# Changes to a nanobody against a DUF4440 domain-containing protein

The target was a DUF4440 domain-containing protein from Bradyrhizobium.

Target sequence: MTVEPLPTASAGVVEFFRDWLETFAGYVREVDYASARPLFHPDVLAFGTHNDVIPGLDQWVTTQWDNVWPKTTGFRFVLDQTSVLASSDGSMATVIAPWTSTGYHPDDSAFPRPGRATMIFSRNGDGWLCVHSHMSLNRGVPQASHANRPVKAR

Starting nanobody, numbered sequentially along its chain: EVQLLESGGGLVQPGGSLRLSCAASGRPLIIRSVAWFRQAPGKERELVSEIRNNGSINYADSVKGRFTISRDNSKNTLYLQMNSLKPEDTAVYYCNAEVQGIDSVVDYWGQGTLVTVSS

Structure prediction before any mutation:
């Protein structure tokens, strides 16, 4: 039995998702939920860093985004370590990306807060919607962060 | 499809200020950059300032410290605050959005707004 190569996405699809990641990370840094919401299927299935499966975007916002985005800063994906896989029919794609951010202790001192993401996308018309997001912190990174930035738009 | 409409141009004395606005109709999901360009008579169009999707903001050397680019996502509007204007700033100013589509990058341009700095 011959093992096929990984189904790496075409260069155009990779470029699209690199720009998607940059755009999403910008909304995280701005704490701009309203601008970020259309990037996701309303029934998106998510893992946060400490919850079981979170079904749906509204629930994901209240259980995870509210506890992370305003409490951290500097969220960015590590694009040169990002991989994109695609189904043979082009209907699904998987983005595998490390990310970095800054966390804050209760005394306001900063600490590095890196992690990784696996995100799954489904074609929707002429575009893509994220249908699954799995975010995890790197080993040893504190779960809690204590910045307190306002949500720019819900 | 995106349509861009500039406003705020006009005649101003050297040392004066103007604020340009660019209203967008439609909002593509993946915008790589939004920018102001200008074209003076007899010259090629040049980048004045841009905001990229990675958060970086760039200015042409000739405008650093005098011009400020900003955007308001809730209003789909890009701004250029121009202070300490000089005769050299006289040009038609164009709003630009660089949009990442599935297969290609597409530029959208406004019609331009004239800024004249004259004593």
């Amino acid at each position: 039995m011959t093992v096929e190569p990984l189904p790496t996405a075409s260069a155009g699809v990779v470029e699209f998702f690199r720009d998607w990641l940059e755009t999403f990370a910008g909304y995280v840094r701005e704490v701009d939920y309203a601008s970020a919401r259309p990037l996701f299927h309303p029934d998106v299935l998510a893992f946060g860093t400490h919850n079981d499966v979170i079904p749906g975007l509204d629930q994901w916002v209240t259980t995870q985004w509210d506890n992370v985005w305003p409490k951290t800063t500097g969220f960015r994906f590590v694009l040169d370590q990002t991989s994109v896989l695609a189904s043979s029919d082009g209907s699904m794609a998987t983005v595998i990306a490390p990310w970095t951010s800054t966390g804050y202790h209760p005394d306001d001192s900063a600490f590095p807060r890196p992690g990784r993401a696996t995100m799954i996308f489904s074609r929707n018309g002429d575009g893509w919607l994220c249908v699954h997001s799995h975010m995890s912190l790197n080993r040893g990174v504190p779960q809690a962060s204590h910045a307190n930035r306002p949500v720019k738009a819900r | 499809e995106v349509q861009l409409l500039e406003s705020g141009g006009g005649l101003v004395q050297p040392g004066g200020s103007l604020r340009l606005s660019c209203a967008a109709s439609g909002r593509p999901l993946i915008i790589r950059s939004v920018a102001w360009f200008r074209q003076a008579p007899g010259k090629e169009r040049e980048l004045v300032s841009e905001i990229r999707n990675n958060g970086s903001i760039n200015y042409a050397d000739s405008v650093k410290g005098r011009f400020t680019i900003s955007r308001d996502n809730s209003k789909n509007t890009l701004y250029l605050q121009m202070n300490s204007l000089k005769p050299e700033d006289t040009a038609v100013y164009y709003c630009n959005a660089e949009v990442q589509g599935i297969d290609s990058v597409v530029d959208y341009w406004g019609q331009g707004t004239l800024v004249t700095v004259s004593s």

Structures and binding changes alike came from a model's predictions for each variant, not from measurement.

## Step 1: I102L

Replacing isoleucine with leucine at position 102, in the binder's CDR3, left predicted binding about the same. I102 had rested against target D126 and W128, whereas L102 lay against target R123 and D126. These hydrophobic isomers differ only in where they branch, so one contact may simply have been traded for another. The starting design remained the incumbent, the design on which the next change was made.

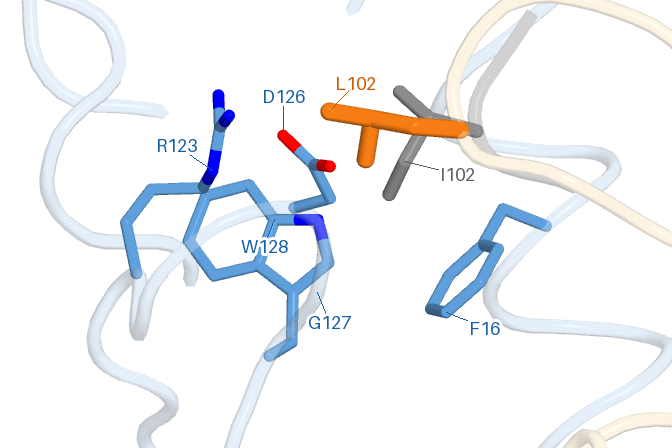
Binder I102L, with the old side chain in gray, the new one in orange, and target F16, R123, D126, G127 and W128 in blue. These views use one predicted model apiece and draw its polar contacts as dashes; the text follows the consensus of the predictions, so the two can differ.

## Step 2: I30T

The CDR1 change I30T was predicted to impair binding severely. I30 had nestled against F16, D19, W20 and T23 on a target helix, and the variant could not be placed on the target with confidence. Threonine is smaller and carries a hydroxyl, which probably made it a poor partner for this partly aromatic patch. I30 stayed.

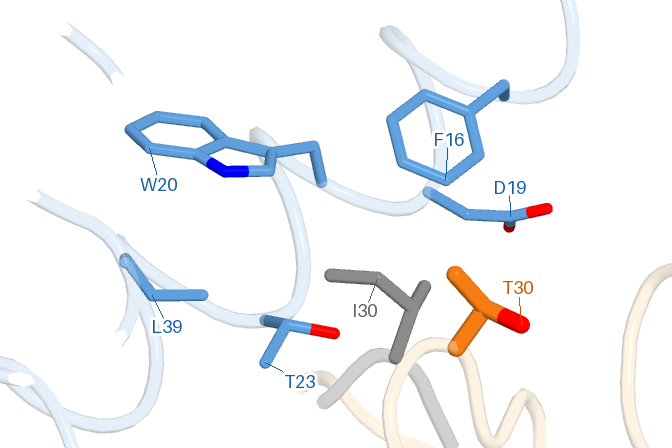
Binder I30T, overlaid on the earlier design's pose, with target F16, D19, W20, T23 and L39.

## Step 3: V34L and G101R

V34L in CDR1 and G101R in CDR3 were made together, and the predicted effect was positive. Binder position 34 had no consistent contact with the target before or after, while position 101 only grazed target F16 as either glycine or arginine. The contacts did not explain the gain, and neither change could be credited alone. Both were carried forward in the new incumbent.

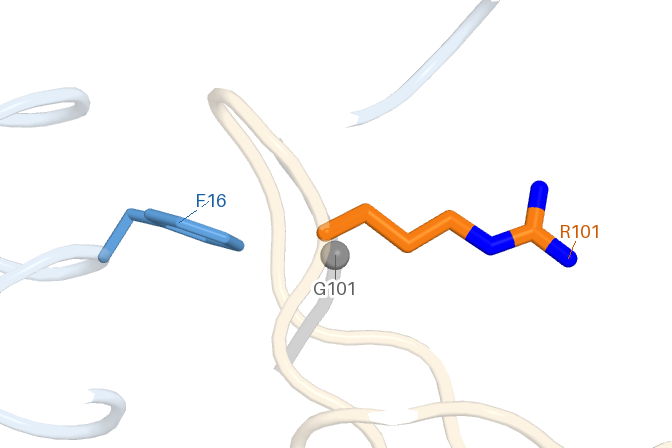
Binder G101R beside target F16.

## Step 4: N54K

In CDR2, N54K had a strongly negative predicted effect. N54 had formed a backbone hydrogen bond with R76 in a target loop, and no reliable binding arrangement emerged with lysine. A backbone bond need not depend on the side chain, so the trouble may have come from bringing a positive charge near the target's arginine. The change was dropped.

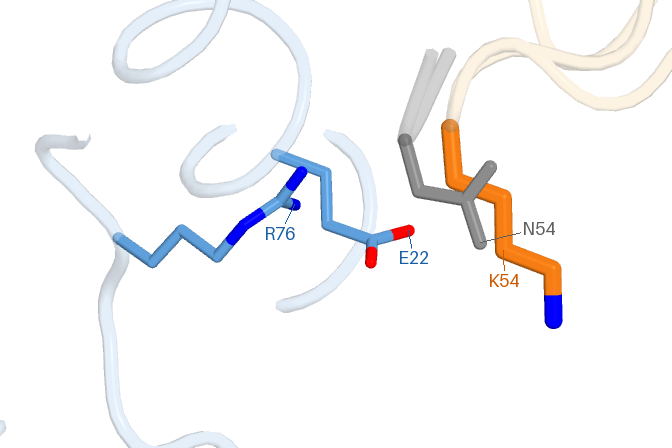
Binder N54K with target E22 and R76.

## Step 5: I30V

Shortening the binder's I30 to valine was predicted to impair binding greatly. The model no longer settled on a complex, whereas isoleucine had covered target F16, D19, W20 and T23. Valine keeps the hydrophobic, branched character but has one carbon fewer, which suggested that lost volume, and not just polarity, had mattered with threonine. The incumbent was unchanged.

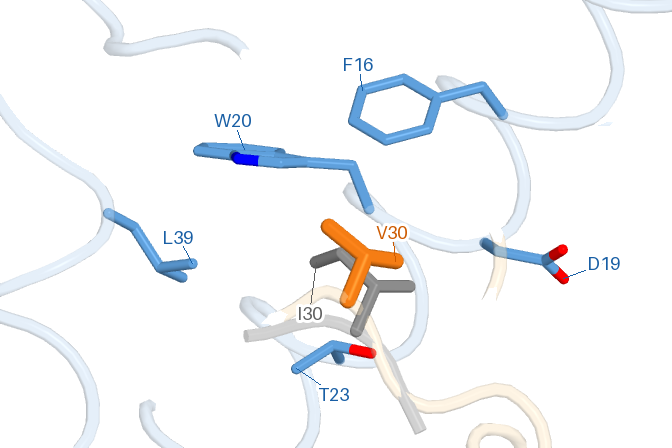
Binder I30V among target F16, D19, W20, T23 and L39.

## Step 6: I30M

With I30M at the same CDR1 position, the predicted effect was sharply negative. Isoleucine's fit around target F16 and W20 gave way to an uncertain placement of the binder. Methionine is hydrophobic and similar in volume, but unbranched and more flexible, so the patch appeared to select for shape as well as size. Isoleucine was retained.

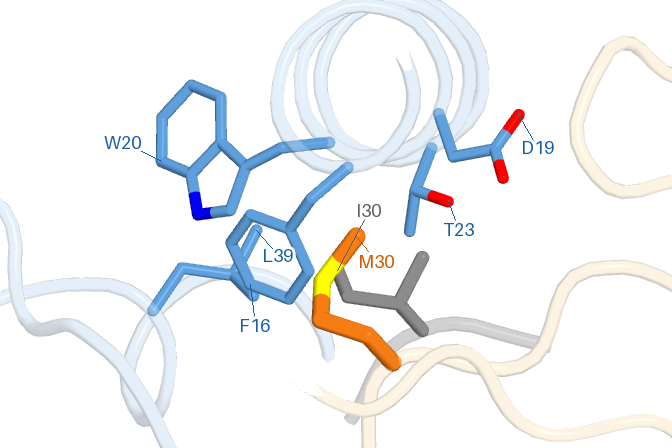
Binder I30M with target F16, D19, W20, T23 and L39.

## Step 7: L29S and I102L

Combining L29S in CDR1 with I102L in CDR3 was predicted to impair binding severely. In the incumbent, L29 had brushed target T23, P38 and L39, and I102 had lain against target R123, D126, G127 and W128. The variant gave no trustworthy complex to compare.

Because I102L had been neutral in step 1, suspicion fell on the exchange of a hydrophobic leucine for a small, polar serine. L29S was not tested alone, however, so this remained an inference. Neither change was kept.

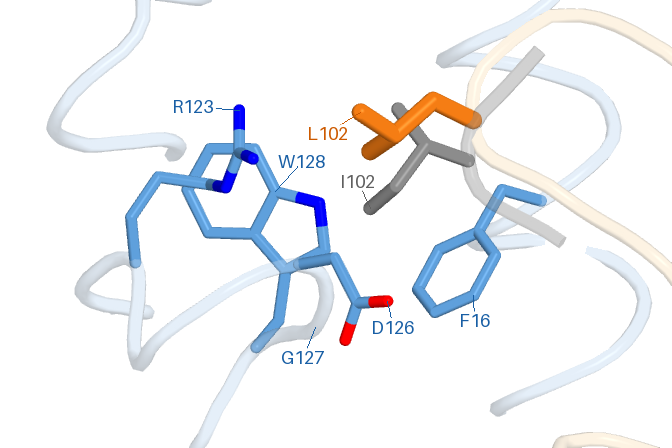
Binder I102L with target F16, R123, D126, G127 and W128.

## Step 8: R32Y

The CDR1 change R32Y had a large negative predicted effect. R32 had both leaned on target D19 and formed a salt bridge with it, and with tyrosine the binder's position became uncertain. Tyrosine offers bulk and a hydroxyl but no positive charge, so the lost pairing with the acidic helix was a likely cause. R32 stayed.

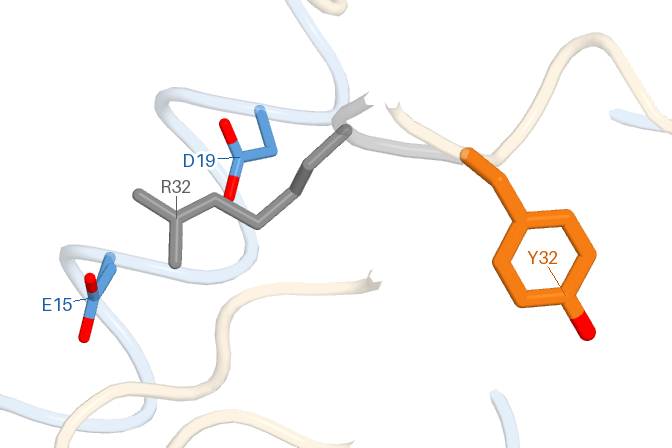
Binder R32Y, superimposed on the earlier design's pose, with target E15 and D19.

## Step 9: N53K and Q100N

N53K in CDR2 and Q100N in CDR3 were together predicted to impair binding greatly. N53 had hydrogen-bonded to target D19 and touched target E22, while Q100 had stretched along target E15, F16 and D19. The variant could not be positioned reliably. Lysine might have been too long for the first site, or asparagine too short for the second, but the paired changes could not separate these possibilities. Both were discarded.

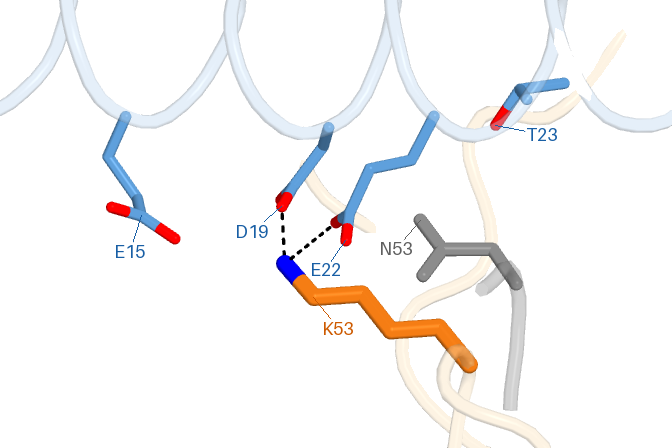
Binder N53K with target E15, D19, E22 and T23.

## Step 10: V99I

V99I, in CDR3, was predicted to improve binding. Neither valine nor isoleucine made lasting contact with the target, so the contacts offered no explanation. The extra carbon might have helped support the loop from within the binder, although that was conjecture. The variant became the incumbent, now carrying V34L, V99I and G101R.

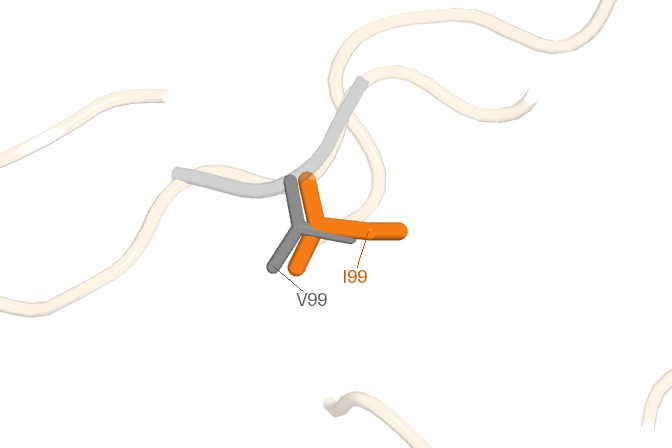
Binder V99I, with no target residue near enough to be drawn.

## Step 11: P28I

The predicted effect of P28I in CDR1 was roughly neutral. Position 28 did not steadily engage the target with either side chain. Next to it, binder R27 gained a salt bridge with target D126, and binder L29 settled against target L39. Removing proline may have let the loop shift, but the added contacts brought no clear predicted benefit, and P28 was kept.

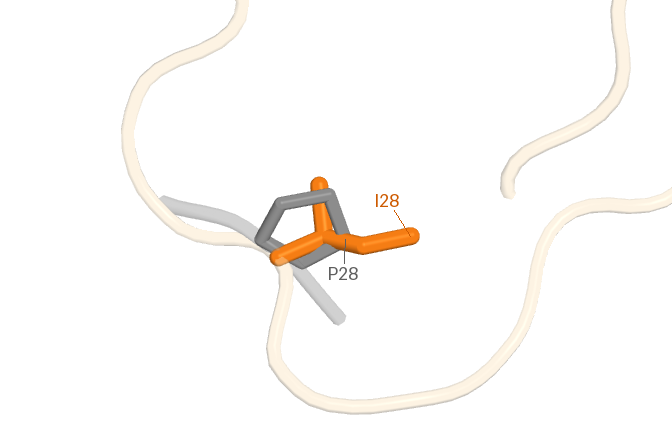
Binder P28I, with no target residue close enough to appear.

## Step 12: R32H

Putting histidine in place of the binder's R32 was predicted to impair binding severely. In this incumbent, the arginine had formed salt bridges with target E15 and D19, and no dependable complex was obtained without it. Histidine is shorter and mostly uncharged at neutral pH. Taken with the tyrosine result, this pointed to a need for a long, positive side chain. The incumbent stood.

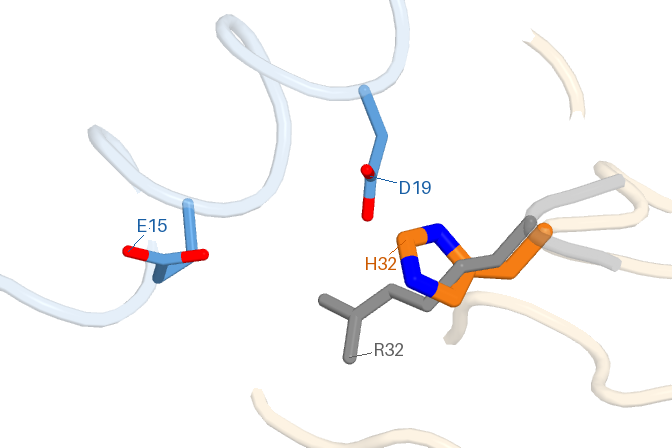
Binder R32H, overlaid on the earlier design's pose, with target E15 and D19.

## Step 13: L29H

For L29H in CDR1, the predicted effect was strongly negative. L29 had rested on P38 in a helical part of the target, whereas the histidine variant had no well-defined placement. Proline's ring presents a nonpolar surface, which probably suited leucine better than a polar imidazole. This agreed with the suspicion about serine in step 7, and L29 was retained.

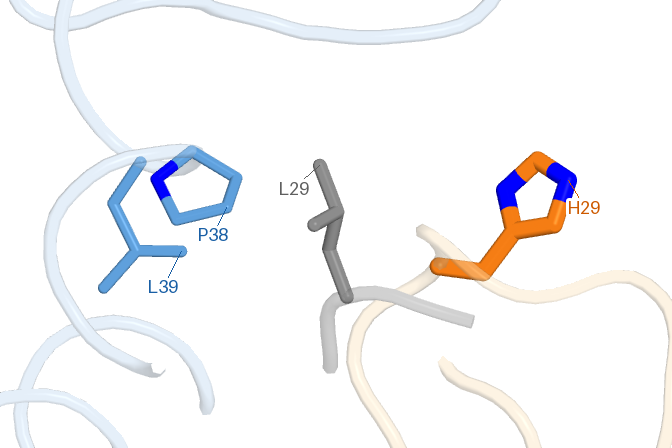
Binder L29H beside target P38 and L39.

## Step 14: Q100R

The CDR3 change Q100R was predicted to improve binding greatly. Q100 had lain against target F16 and D19. R100 kept those contacts, reached target E15 and added a salt bridge with D19, while binder N53 lost its hydrogen bond to that same aspartate.

Arginine can lay its hydrocarbon stem along an aromatic ring while its charged tip meets a carboxylate. That combination plausibly suited this part of the helix and outweighed the lost bond. The variant became the incumbent.

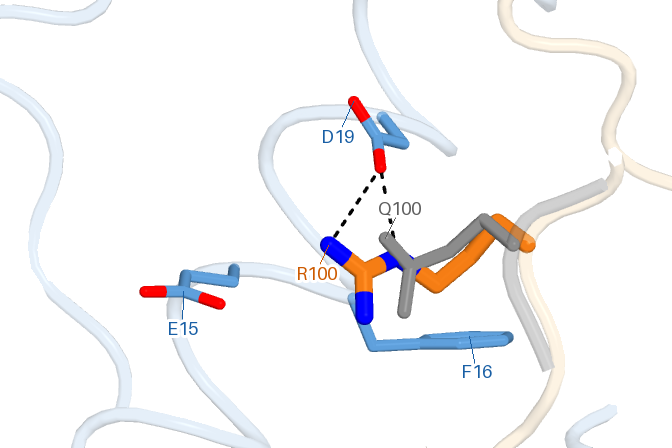
Binder Q100R with target E15, F16 and D19.

## Step 15: I30V and N54Y

Pairing I30V in CDR1 with N54Y in CDR2 had a negative predicted effect. V30 still met target F16, D19 and W20 but no longer reached T23, which gained a backbone hydrogen bond with binder I31. Y54 preserved the backbone bond to target R76 and added contact with target E22.

Valine's shorter reach was consistent with step 5, although the loss could not be assigned to either change. This time the complex remained defined, perhaps helped by I99, R100 or Y54 in the binder. Neither change was adopted.

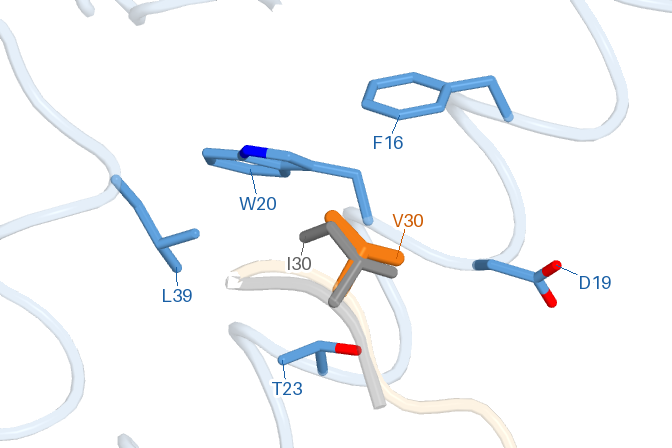
Binder I30V with target F16, D19, W20, T23 and L39.

## Step 16: L29F

L29F, in CDR1, was predicted to impair binding. Leucine had sat against target P38, but phenylalanine found no stable contact with the target. Hydrophobicity alone therefore seemed insufficient, and the larger, flat ring may not have fitted where the branched chain did. The incumbent kept L29.

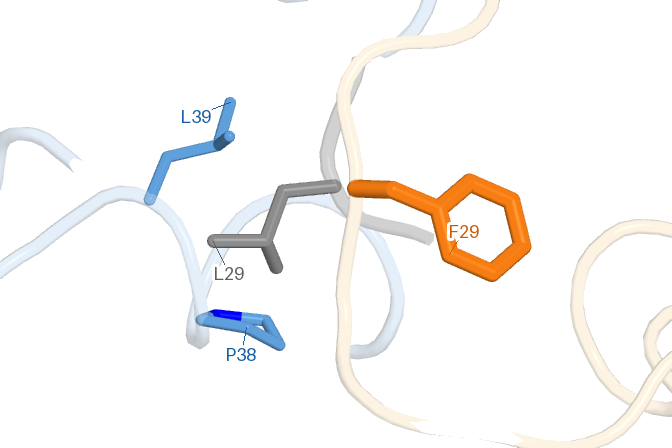
Binder L29F near target P38 and L39.

## Step 17: I102L

Made alone on the current incumbent, the CDR3 change I102L left predicted binding essentially unchanged. I102 had touched target F16, R123, D126, G127 and W128, while L102 retained only R123 and W128. As in step 1, the site appeared to tolerate either isomer, even though leucine's footprint was narrower here. I102 stayed.

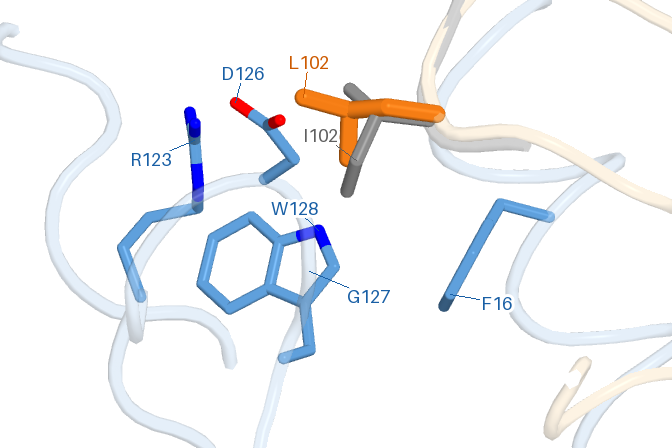
Binder I102L among target F16, R123, D126, G127 and W128.

## Step 18: R100N

The predicted effect of R100N in CDR3 was negative. Asparagine still touched target F16 and D19, but it lost contact with E15 and made a hydrogen bond to D19 in place of the salt bridge. Elsewhere, binder R32 gained a salt bridge with target E15, and binder N53 regained its hydrogen bond to target D19. These gains apparently could not replace arginine's reach and charge, and R100 was kept.

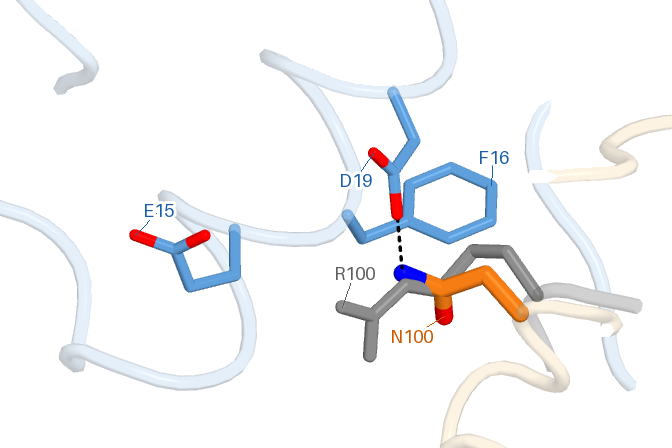
Binder R100N with target E15, F16 and D19.

## The final design

The best design overall was the incumbent from step 14, which carried V34L, V99I, Q100R and G101R. It was predicted to bind far better than the starting nanobody, and its interface was modelled with confidence.

Final sequence: EVQLLESGGGLVQPGGSLRLSCAASGRPLIIRSLAWFRQAPGKERELVSEIRNNGSINYADSVKGRFTISRDNSKNTLYLQMNSLKPEDTAVYYCNAEIRRIDSVVDYWGQGTLVTVSS

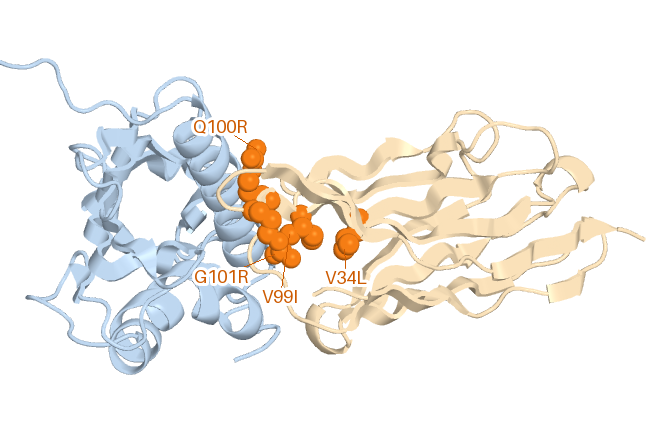
The whole final complex, with the target in pale blue, the binder in pale orange and the side chains that differ from the start as orange spheres.

## What this target wants from a binder

The predictions favored a binder that met the target helix from E15 to T23 with both a close hydrophobic fit and well-placed positive charge. At binder position 30, isoleucine covered target F16, D19, W20 and T23, and threonine, valine and methionine each caused a large predicted loss when introduced alone. At binder positions 32 and 100, arginines formed salt bridges with target D19. Tyrosine and histidine at 32 were strongly disfavored, and glutamine and asparagine at 100 both fell short of arginine.

Around this core, the predictions favored leucine at binder position 29, against target P38, over histidine, phenylalanine and probably serine. Binder position 102 was more forgiving, accepting isoleucine or leucine against the target strand residues R123 and W128. Asparagines completed the interface: binder N53 against target E22, N54 through a backbone bond to target R76, and the untested framework residue N73 through hydrogen bonds to target E30 and D32. The binder's I99 and the pair L34 and R101 were also favored, for reasons their contacts did not reveal.

The predictions argued against adding positive charge indiscriminately, since lysine fared badly at binder position 54, near target R76, and at 53 when combined with Q100N. Above all, they argued against altering the shape of the binder's L29 and I30 or removing the charge of R32 and R100.